Researcher: The target is a short-chain dehydrogenase from Terribacillus.

Target sequence: MYPYVCDLASFTSIHACAEALKTHLPVIDILINNAGIITPKKQYTADGLEMMMGVNHFGHFLLTNLLLGQIKAAPQGRIVVVSSGAYKIGKINLHDLDGTESYTPWRNYGHSKLANLLFTKELSLRLHHSNATVNALHPGAVSTSLGVDRHTGFGKKVHQLLRPFFQSPAKGADTALYLAESPEVQHVSGGYFYKRRIQEVKGQADNEELSKQLWAMSERKVGLTV

Starting binder: ESELRKIVRAIVSKLNEAEDWDGMREVEFEREDEDGEKDKVEGFAFVPASLKGRHVVTTTNLNVTDPDTGDVEPYSFIFVLPKKRDR

Predicted structure:
């Protein structure tokens, strides 16, 4: 197991990490976008983006795009995107893309997890001429990975608000591993899964025009286009 | 040696203590910073050991909590799985 330092809150760090990964891995079989944070206070990345949207969406967006050539070079490249049932309380506002105007920790977390689903939908369309697939999942909530301050009790409040989504860590990992390697889904792309089953998405998550718009604006935000 | 490299080394050492694990693993330990103060590192690492024989890239966040201020600083890092050892 070889760790690479990659600060998803820094585009400079992501670029450096991607170059190191490309040198080590000319082919990437599986990319798992598992990292996710929730912050109790509004914070900004090194690139001036709200922290949760910056890490959970923009950082993974940039990293994935920088590694896409290596993933397409695999016989069956698979991209697994960890989202959450919290996407249902999220909303993408194209005039306030990272959601800074009306900030709350759990709503803004929901924005980022909705962005994960829109990313998955649009990327699946962009991969249609390749052997690569991309699918999202709801792992069930895992309370200790959400970047909360246990000493002030903020973590307990966030945990209580997210309780309907909490599951054992083993169940959270199971669907991600299923999407990563199971032959049953080798031709499935653009899906959202829970407990190994594809789910119907609701609201903005089912909006193809919005997924295209978010992609184009994300490309500009991370510096892939003008 | 940068503080970030010290944190990464501590995380890797802790994760490598577990030889046969798959999926989500709890990480929790204390480390000493440059001033001799202890930081708490905690979270879940996703380590898909069952995917051996493939080139797997996974992102993980772990939190470092300053015990004096309660400030939480998330660190992201990437794992590449080695090939399974032959016996």
């Amino acid at each position: 197991m070889y760790p690479y330092v990659c600060d998803l809150a820094s585009f400079t760090s992501i670029h450096a990490c991607a170059e190191a990964l490309k040198t080590h891995l000319p082919v990437i079989d599986i990319l798992i976008n598992n990292a996710g944070i929730i912050t109790p206070k509004k914070q900004y990345t090194a690139d001036g983006l709200e922290m949760m949207m910056g890490v959970n969406h923009f950082g993974h967006f940039l990293l994935t795009n920088l590694l896409l050539g290596q993933i397409k070079a695999a016989p069956q490249g698979r991209i697994v995107v960890v989202s959450s049932g919290a996407y249902k309380i999220g909303k993408i506002n194209l005039h306030d893309l990272d959601g800074t105007e009306s900030y709350t920790p759990w709503r803004n977390y929901g924005h980022s997890k909705l962005a994960n689903l829109l990313f998955t939908k649009e990327l699946s369309l962009r991969l249609h001429h390749s052997n690569a697939t991309v699918n999202a999942l709801h792992p069930g909530a895992v309370s200790t990975s959400l970047g909360v301050d246990r000493h002030t009790g903020f973590g307990k409040k966030v945990h209580q608000l997210l309780r309907p989504f909490f599951q054992s860590p083993a169940k959270g990992a199971d669907t991600a591993l299923y999407l990563a390697e199971s032959p049953e889904v080798q031709h499935v792309s653009g899906g959202y899964f829970y407990k190994r089953r594809i789910q119907e998405v609701k609201g903005q998550a089912d909006n193809e025009e919005l997924s295209k718009q978010l992609w184009a604006m994300s490309e500009r935000k991370v510096g892939l286009t003008v | 040696e940068s503080e970030l490299r010290k944190i990464v080394r501590a995380i890797v050492s802790k994760l490598n203590e577990a030889e046969d694990w798959d999926g989500m693993r709890e990480v929790e330990f204390e480390r000493e910073d440059e001033d001799g103060e202890k930081d708490k590192v905690e979270g879940f690492a996703f380590v898909p050991a069952s995917l051996k024989g493939r080139h797997v890239v996974t992102t993980t966040n772990l939190n470092v909590t300053d015990p004096d201020t309660g400030d939480v600083e998330p660190y992201s890092f990437i794992f590449v799985l080695p090939k399974k050892r032959d016996r």

Modeller: Every structure and binding effect here is computed, and none is measured.

Researcher: F44→H/P74→Y: keep or toss, binding-wise?

Modeller: Either; predicted binding is about the same, so the starting design remains the reference. On the binder's second strand, position 44 trades the target's nonpolar V142 and P169 for polar T144 and S145. On the fourth strand, Y74 keeps proline's contact with target I37 and also reaches T39 and G147.

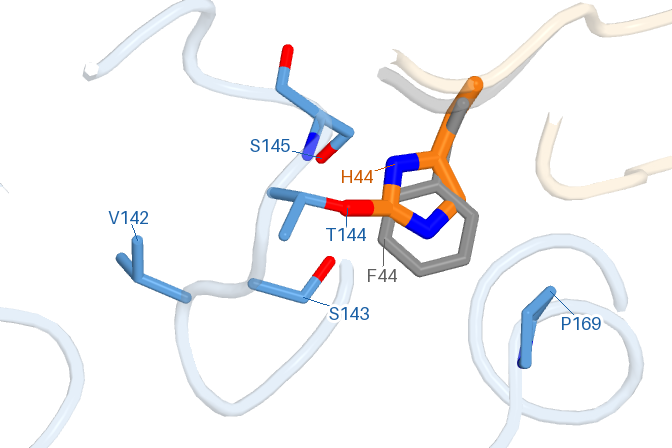
F44→H near target V142, T144, S145 and P169, with the old side chain gray, the new one orange and target residues blue. Each close-up shows one of several predicted models, with close polar atoms joined by dashes; only those that persist from model to model count as bonds in the text.

Researcher: Is V12→I/M24→D bad news for binding?

Modeller: Neither good nor bad in the prediction, and the reference stays. In the binder's first helix, I12 loses valine's contact with target P3. On the first strand, D24 gives up methionine's packing against target P169 and A173 but hydrogen-bonds to T144, which may compensate.

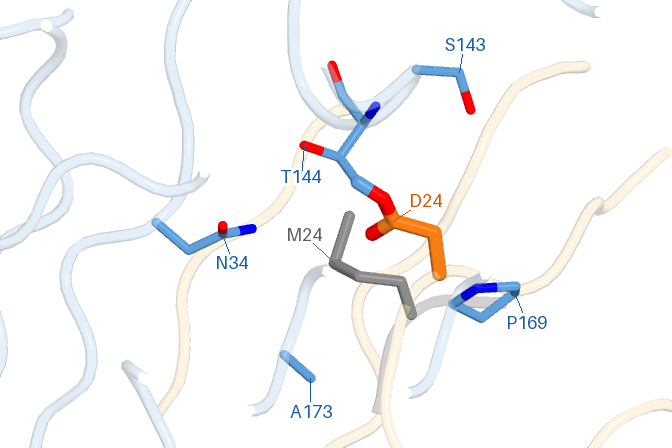
M24→D beside target T144, P169 and A173.

Researcher: Summarise the binding consequence of T60→G/V80→F.

Modeller: Enhanced predicted binding, making this the reference. Position 60, on the binder's third strand, only grazes target N34 and A35 before and after. On the fourth strand, F80 keeps its backbone pairing with target Y2 and extends its packing from Y4 and L25 to Y2, L21 and H24. The swaps come together, so neither can claim the gain.

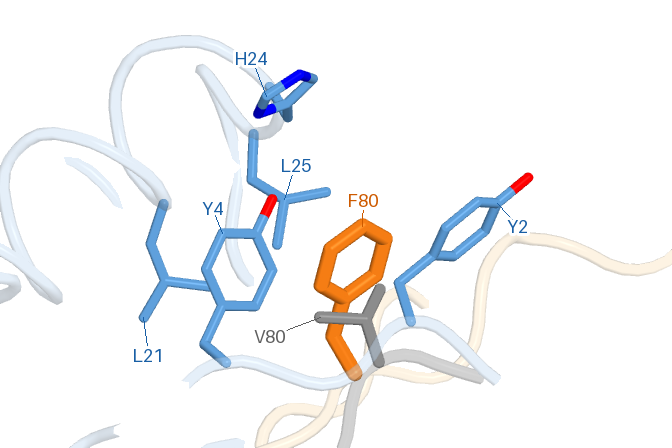
V80→F among target Y2, Y4, L21, H24 and L25.

Researcher: Does F46→M/F79→K/K83→H impair binding?

Modeller: Yes, predicted binding is severely impaired, and the variant is dropped. No reliable binding arrangement emerges, so the new contacts are unknown. In the reference, binder F46 lies against target I32, N34, A173, A176 and L177, F79 touches M1, and loop residue K83 has no stable partner. Losing both aromatic rings may be costly, but the cause is unresolved.

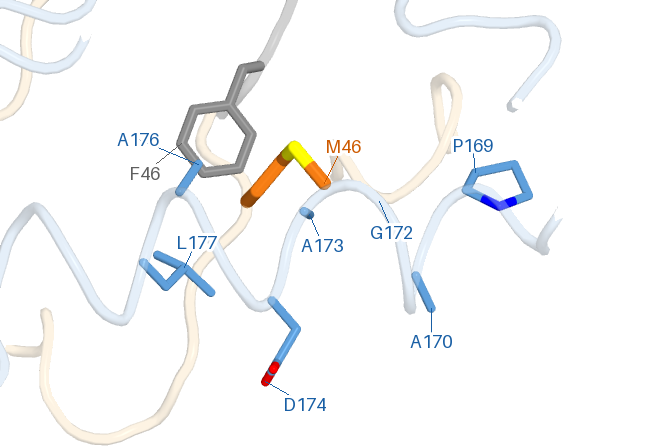
F46→M, overlaid on the earlier design's pose, near target A173, A176 and L177.

Researcher: Should the L4→E variant bind worse than the reference?

Modeller: Yes, it is expected to bind worse, so leucine stays. This first-helix position still touches target V5, but glutamate brings a negative charge close to target D7. Repulsion between the acids is a plausible cause.

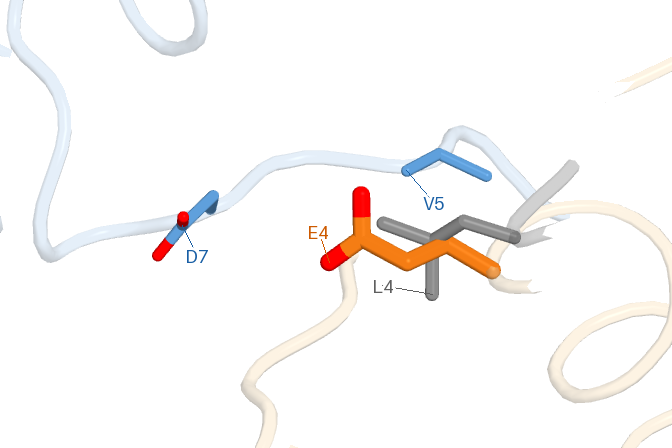
L4→E beside target V5 and D7.

Researcher: S76→T/F79→T: keep or toss?

Modeller: Keep; predicted binding improves, and this becomes the reference. Binder T76 retains serine's hydrogen bonds to the backbone of target C6 and L8, along with its packing on L8. T79 touches target M1, as phenylalanine did. Those contacts don't explain the gain, though both sites lie on the fourth strand and threonine generally suits strands.

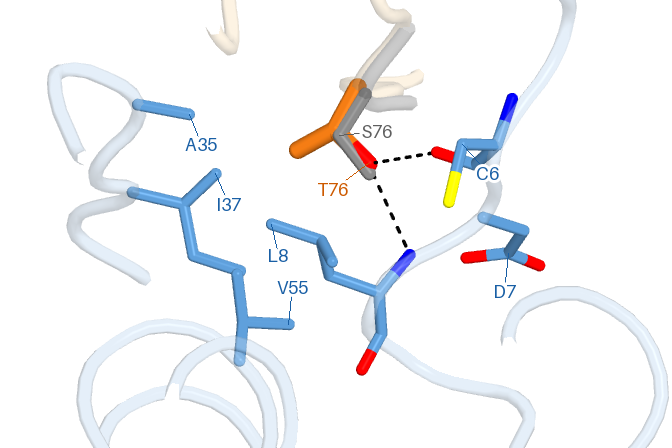
S76→T near target C6, D7 and L8.

Researcher: Is going back with F80→V bad news?

Modeller: No, it's predicted to be good news, and valine is carried forward. Binder V80 keeps the backbone pairing with target Y2 and packs against Y4, H24 and L25, giving up side-chain contact with Y2 and L21. Binder I78 also regains target Y4. The smaller, branched residue may let the strand sit better. This hints that T60→G drove the earlier gain, although the surrounding sequence has since changed.

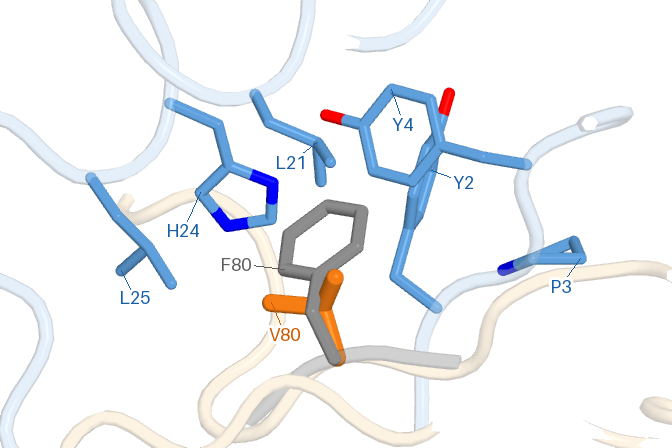
F80→V among target Y2, Y4, L21, H24 and L25.

Researcher: Summarise what L15→F/L51→F does to binding.

Modeller: Greatly reduced predicted binding, so both leucines stay. In the binder's first helix, F15 still touches target M1. In the loop, F51 keeps target I30 and E181 but loses L177, and nearby binder H55 loses its hydrogen bond to the backbone of target V27. A rigid ring may fit poorly here, though either swap could be responsible.

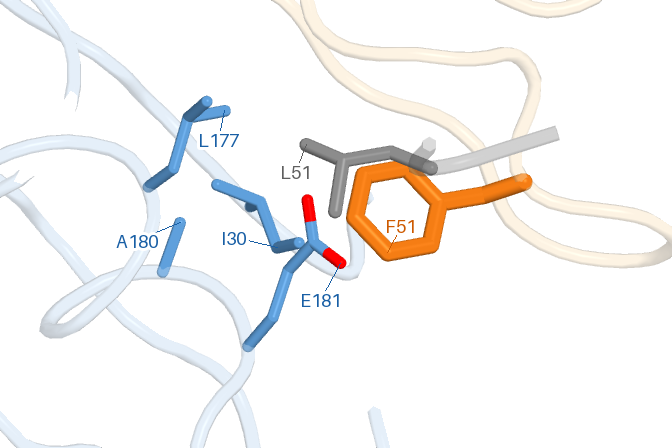
L51→F near target I30, L177, A180 and E181.

Researcher: Does D22→N/F46→L/I78→V impair binding?

Modeller: No, it improves modelled binding and becomes the reference. Binder N22 brushes target L177, where aspartate had no lasting contact. L46 keeps target I32 and L177 while releasing A173 and A176. V78 preserves the backbone pairing with target Y4 and the packing on Y4, C6 and L21, exchanging L63 for C17. Smaller hydrophobic side chains may settle more easily, but no swap is isolated.

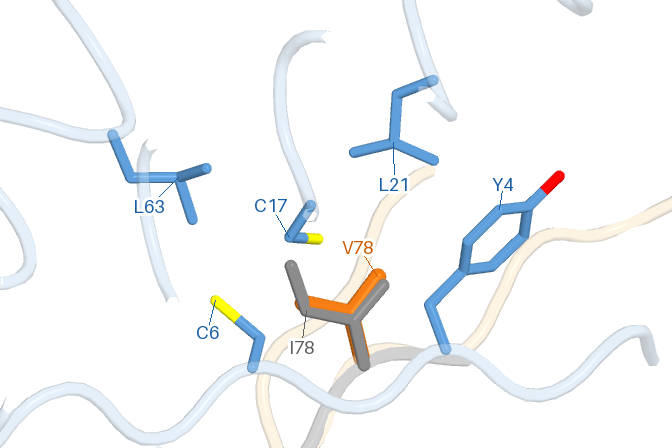
I78→V among target Y4, C6, C17, L21 and L63.

Researcher: Should L4→Y bind worse than the reference?

Modeller: No, it should bind about the same, and the reference is unchanged. The binder's tyrosine keeps contact with target V5, reaches D7 and hydrogen-bonds to the backbone of C6 and D7. Those additions bring no clear benefit. Taken with the glutamate result, this suggests the position tolerates bulk better than negative charge.

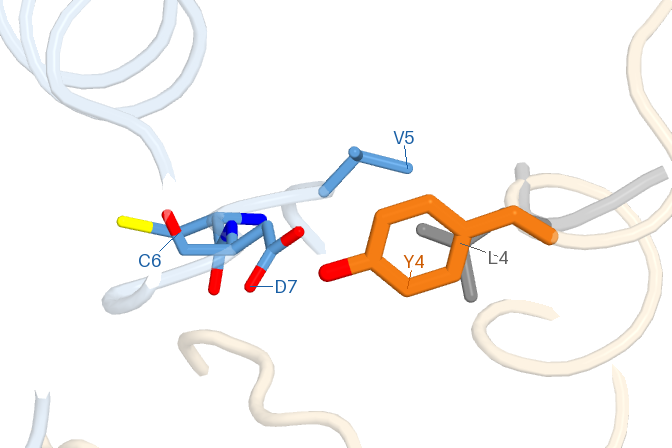
L4→Y beside target V5, C6 and D7.

Researcher: V47→S: keep or toss?

Modeller: Toss; predicted binding worsens. This second-strand residue touches target M1 either way, but serine offers methionine less nonpolar surface and favors strands less than valine does. Either could explain the decline. Binder L51 also loses contact with target A180.

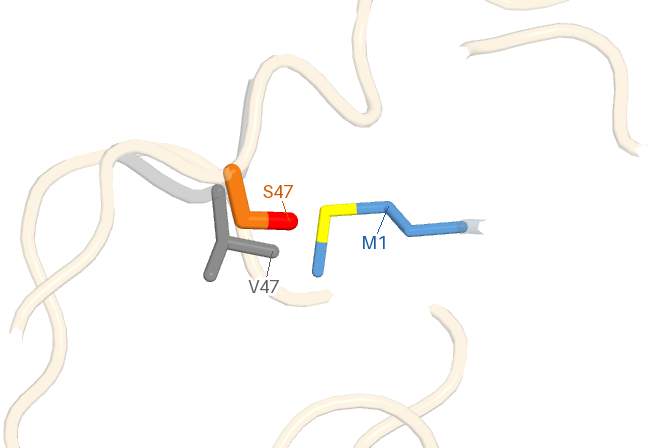
V47→S beside target M1.

Researcher: Is T76→V bad news for binding?

Modeller: Yes, very bad news in the prediction, so threonine stays. Valine has nearly the same shape and still packs against target L8 and A35, but it lacks the hydroxyl that bonds to the backbone of C6 and L8. Serine makes those bonds too, which points to the hydroxyl as the key feature.

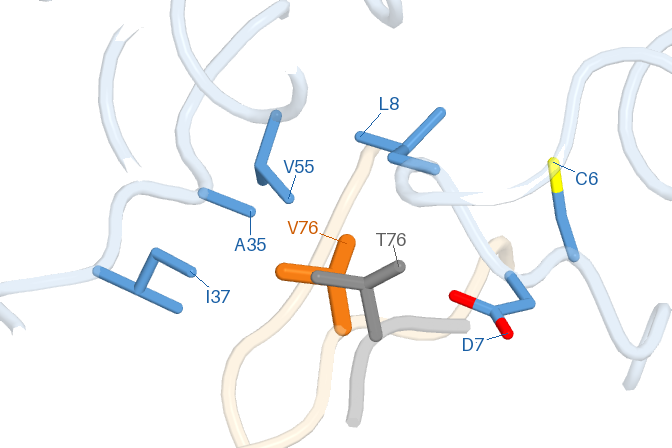
T76→V near target C6, L8 and A35.

Researcher: Summarise the binding consequence of V12→P/E26→K/V80→F.

Modeller: Sharply reduced predicted binding, with the binder shifting position, so none is kept. Binder P12 only skims target M1 and P3, where valine packed, and proline tends to disrupt helices. On the first strand, K26 loses glutamate's salt bridge to target R163 and just grazes M1. F80 again spreads onto target Y2, L21 and H24, but fared worse than valine when compared directly. All three could contribute.

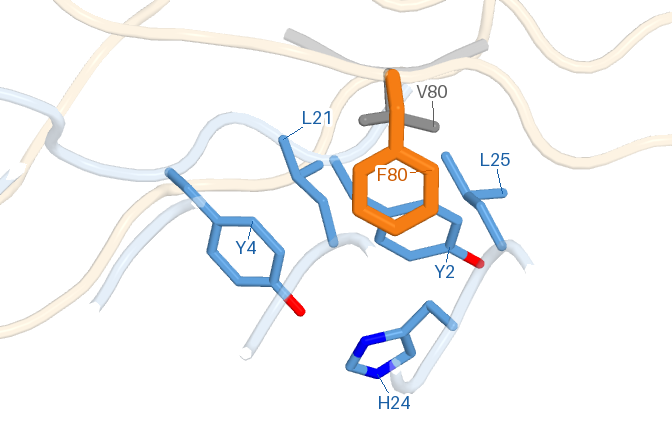
V80→F among target Y2, Y4, L21, H24 and L25.

Researcher: Does E73→Q impair binding?

Modeller: No; predicted binding is left intact, and the reference stands. On the binder's fourth strand, E73 makes only glancing contact with target R150, and glutamine has no consistent partner. Removing the charge probably matters little because there is no steady salt bridge to lose.

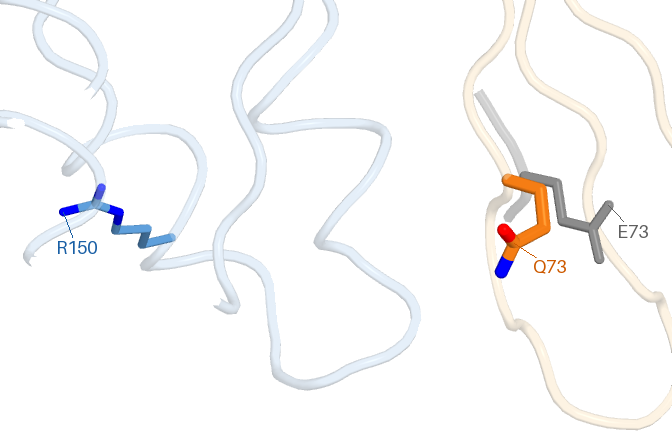
E73→Q near target R150.

Researcher: Should F44→H/G53→A/G60→N bind worse than the reference?

Modeller: Yes, far worse by prediction, so it is set aside. It yields no dependable placement on the target. In the reference, binder F44 touches target S145, G53 sits in a loop without stable target contact, and G60 lies at the edge of N34 and A35. H44 was tolerated in an earlier variant, so suspicion falls on replacing the glycines, which may supply room or backbone flexibility. That remains an inference.

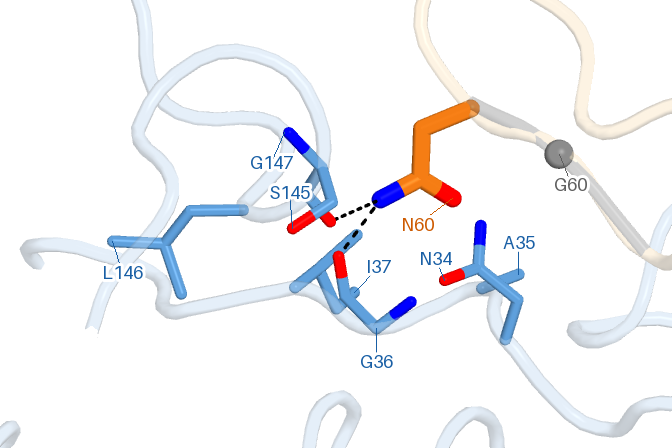
G60→N near target N34, A35, G36 and S145.

Researcher: V78→T: keep or toss?

Modeller: Toss; predicted binding weakens. Binder T78 keeps the backbone pairing with target Y4 but loses valine's packing against Y4, C6, C17 and L21. Replacing a methyl with a hydroxyl probably suits this hydrophobic pocket poorly, the reverse of the preference at position 76.

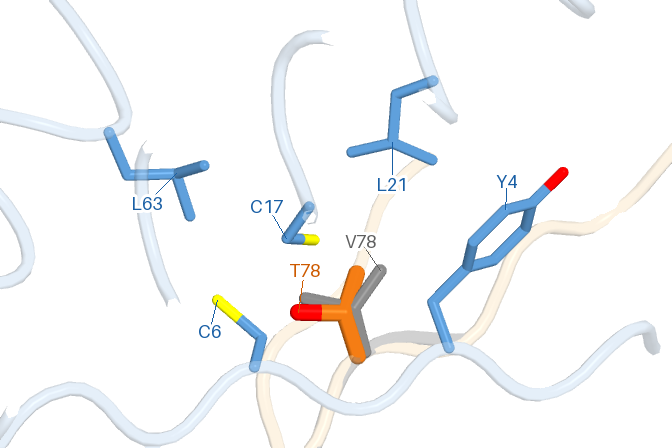
V78→T among target Y4, C6, C17, L21 and L63.

Researcher: Which design comes out best overall?

Modeller: The one carrying D22→N/F46→L/T60→G/S76→T/I78→V/F79→T, with position 80 back at valine. It is predicted to bind far better than the start, and its interface is modelled with confidence.

Final binder: ESELRKIVRAIVSKLNEAEDWNGMREVEFEREDEDGEKDKVEGFALVPASLKGRHVVTTGNLNVTDPDTGDVEPYTFVTVLPKKRDR

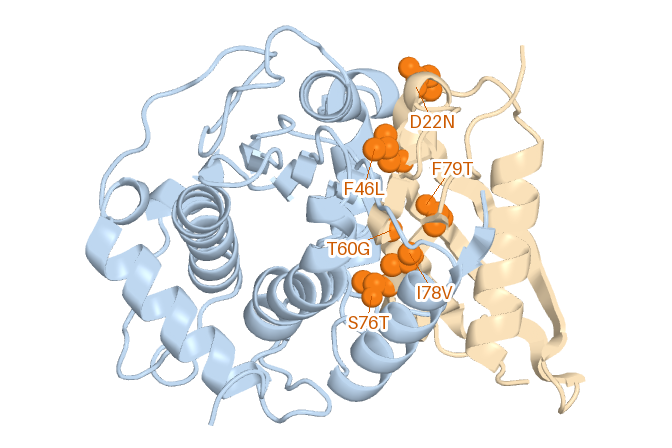
The final complex, with the target pale blue, the binder pale orange and side chains that differ from the start as orange spheres.

Researcher: What does this target want from a binder?

Modeller: The predictions favor a binder that pairs its backbone with the target's strands. Binder H55, V57 and T59 run along the target from D29 to A35, while V78 and V80 pair with target Y4 and Y2.

For side chains, they favor a hydroxyl at binder position 76 to bond with the backbone of target C6 and L8, and compact hydrophobic residues at 78 and 80. Valine at 47 and leucine or tyrosine at 4 suit the target's N-terminal stretch. Less certainly, since these were only changed alongside other swaps, they favor leucines at 46 and 51 against target L177, valine at 12, glutamate at 26 facing target R163, and glycines at 53 and 60.

The swaps predicted to cost binding on their own are the ones to avoid: an acid at binder position 4 beside target D7, a small polar residue at 47 or 78, phenylalanine in place of valine at 80 and, above all, removing the hydroxyl at 76.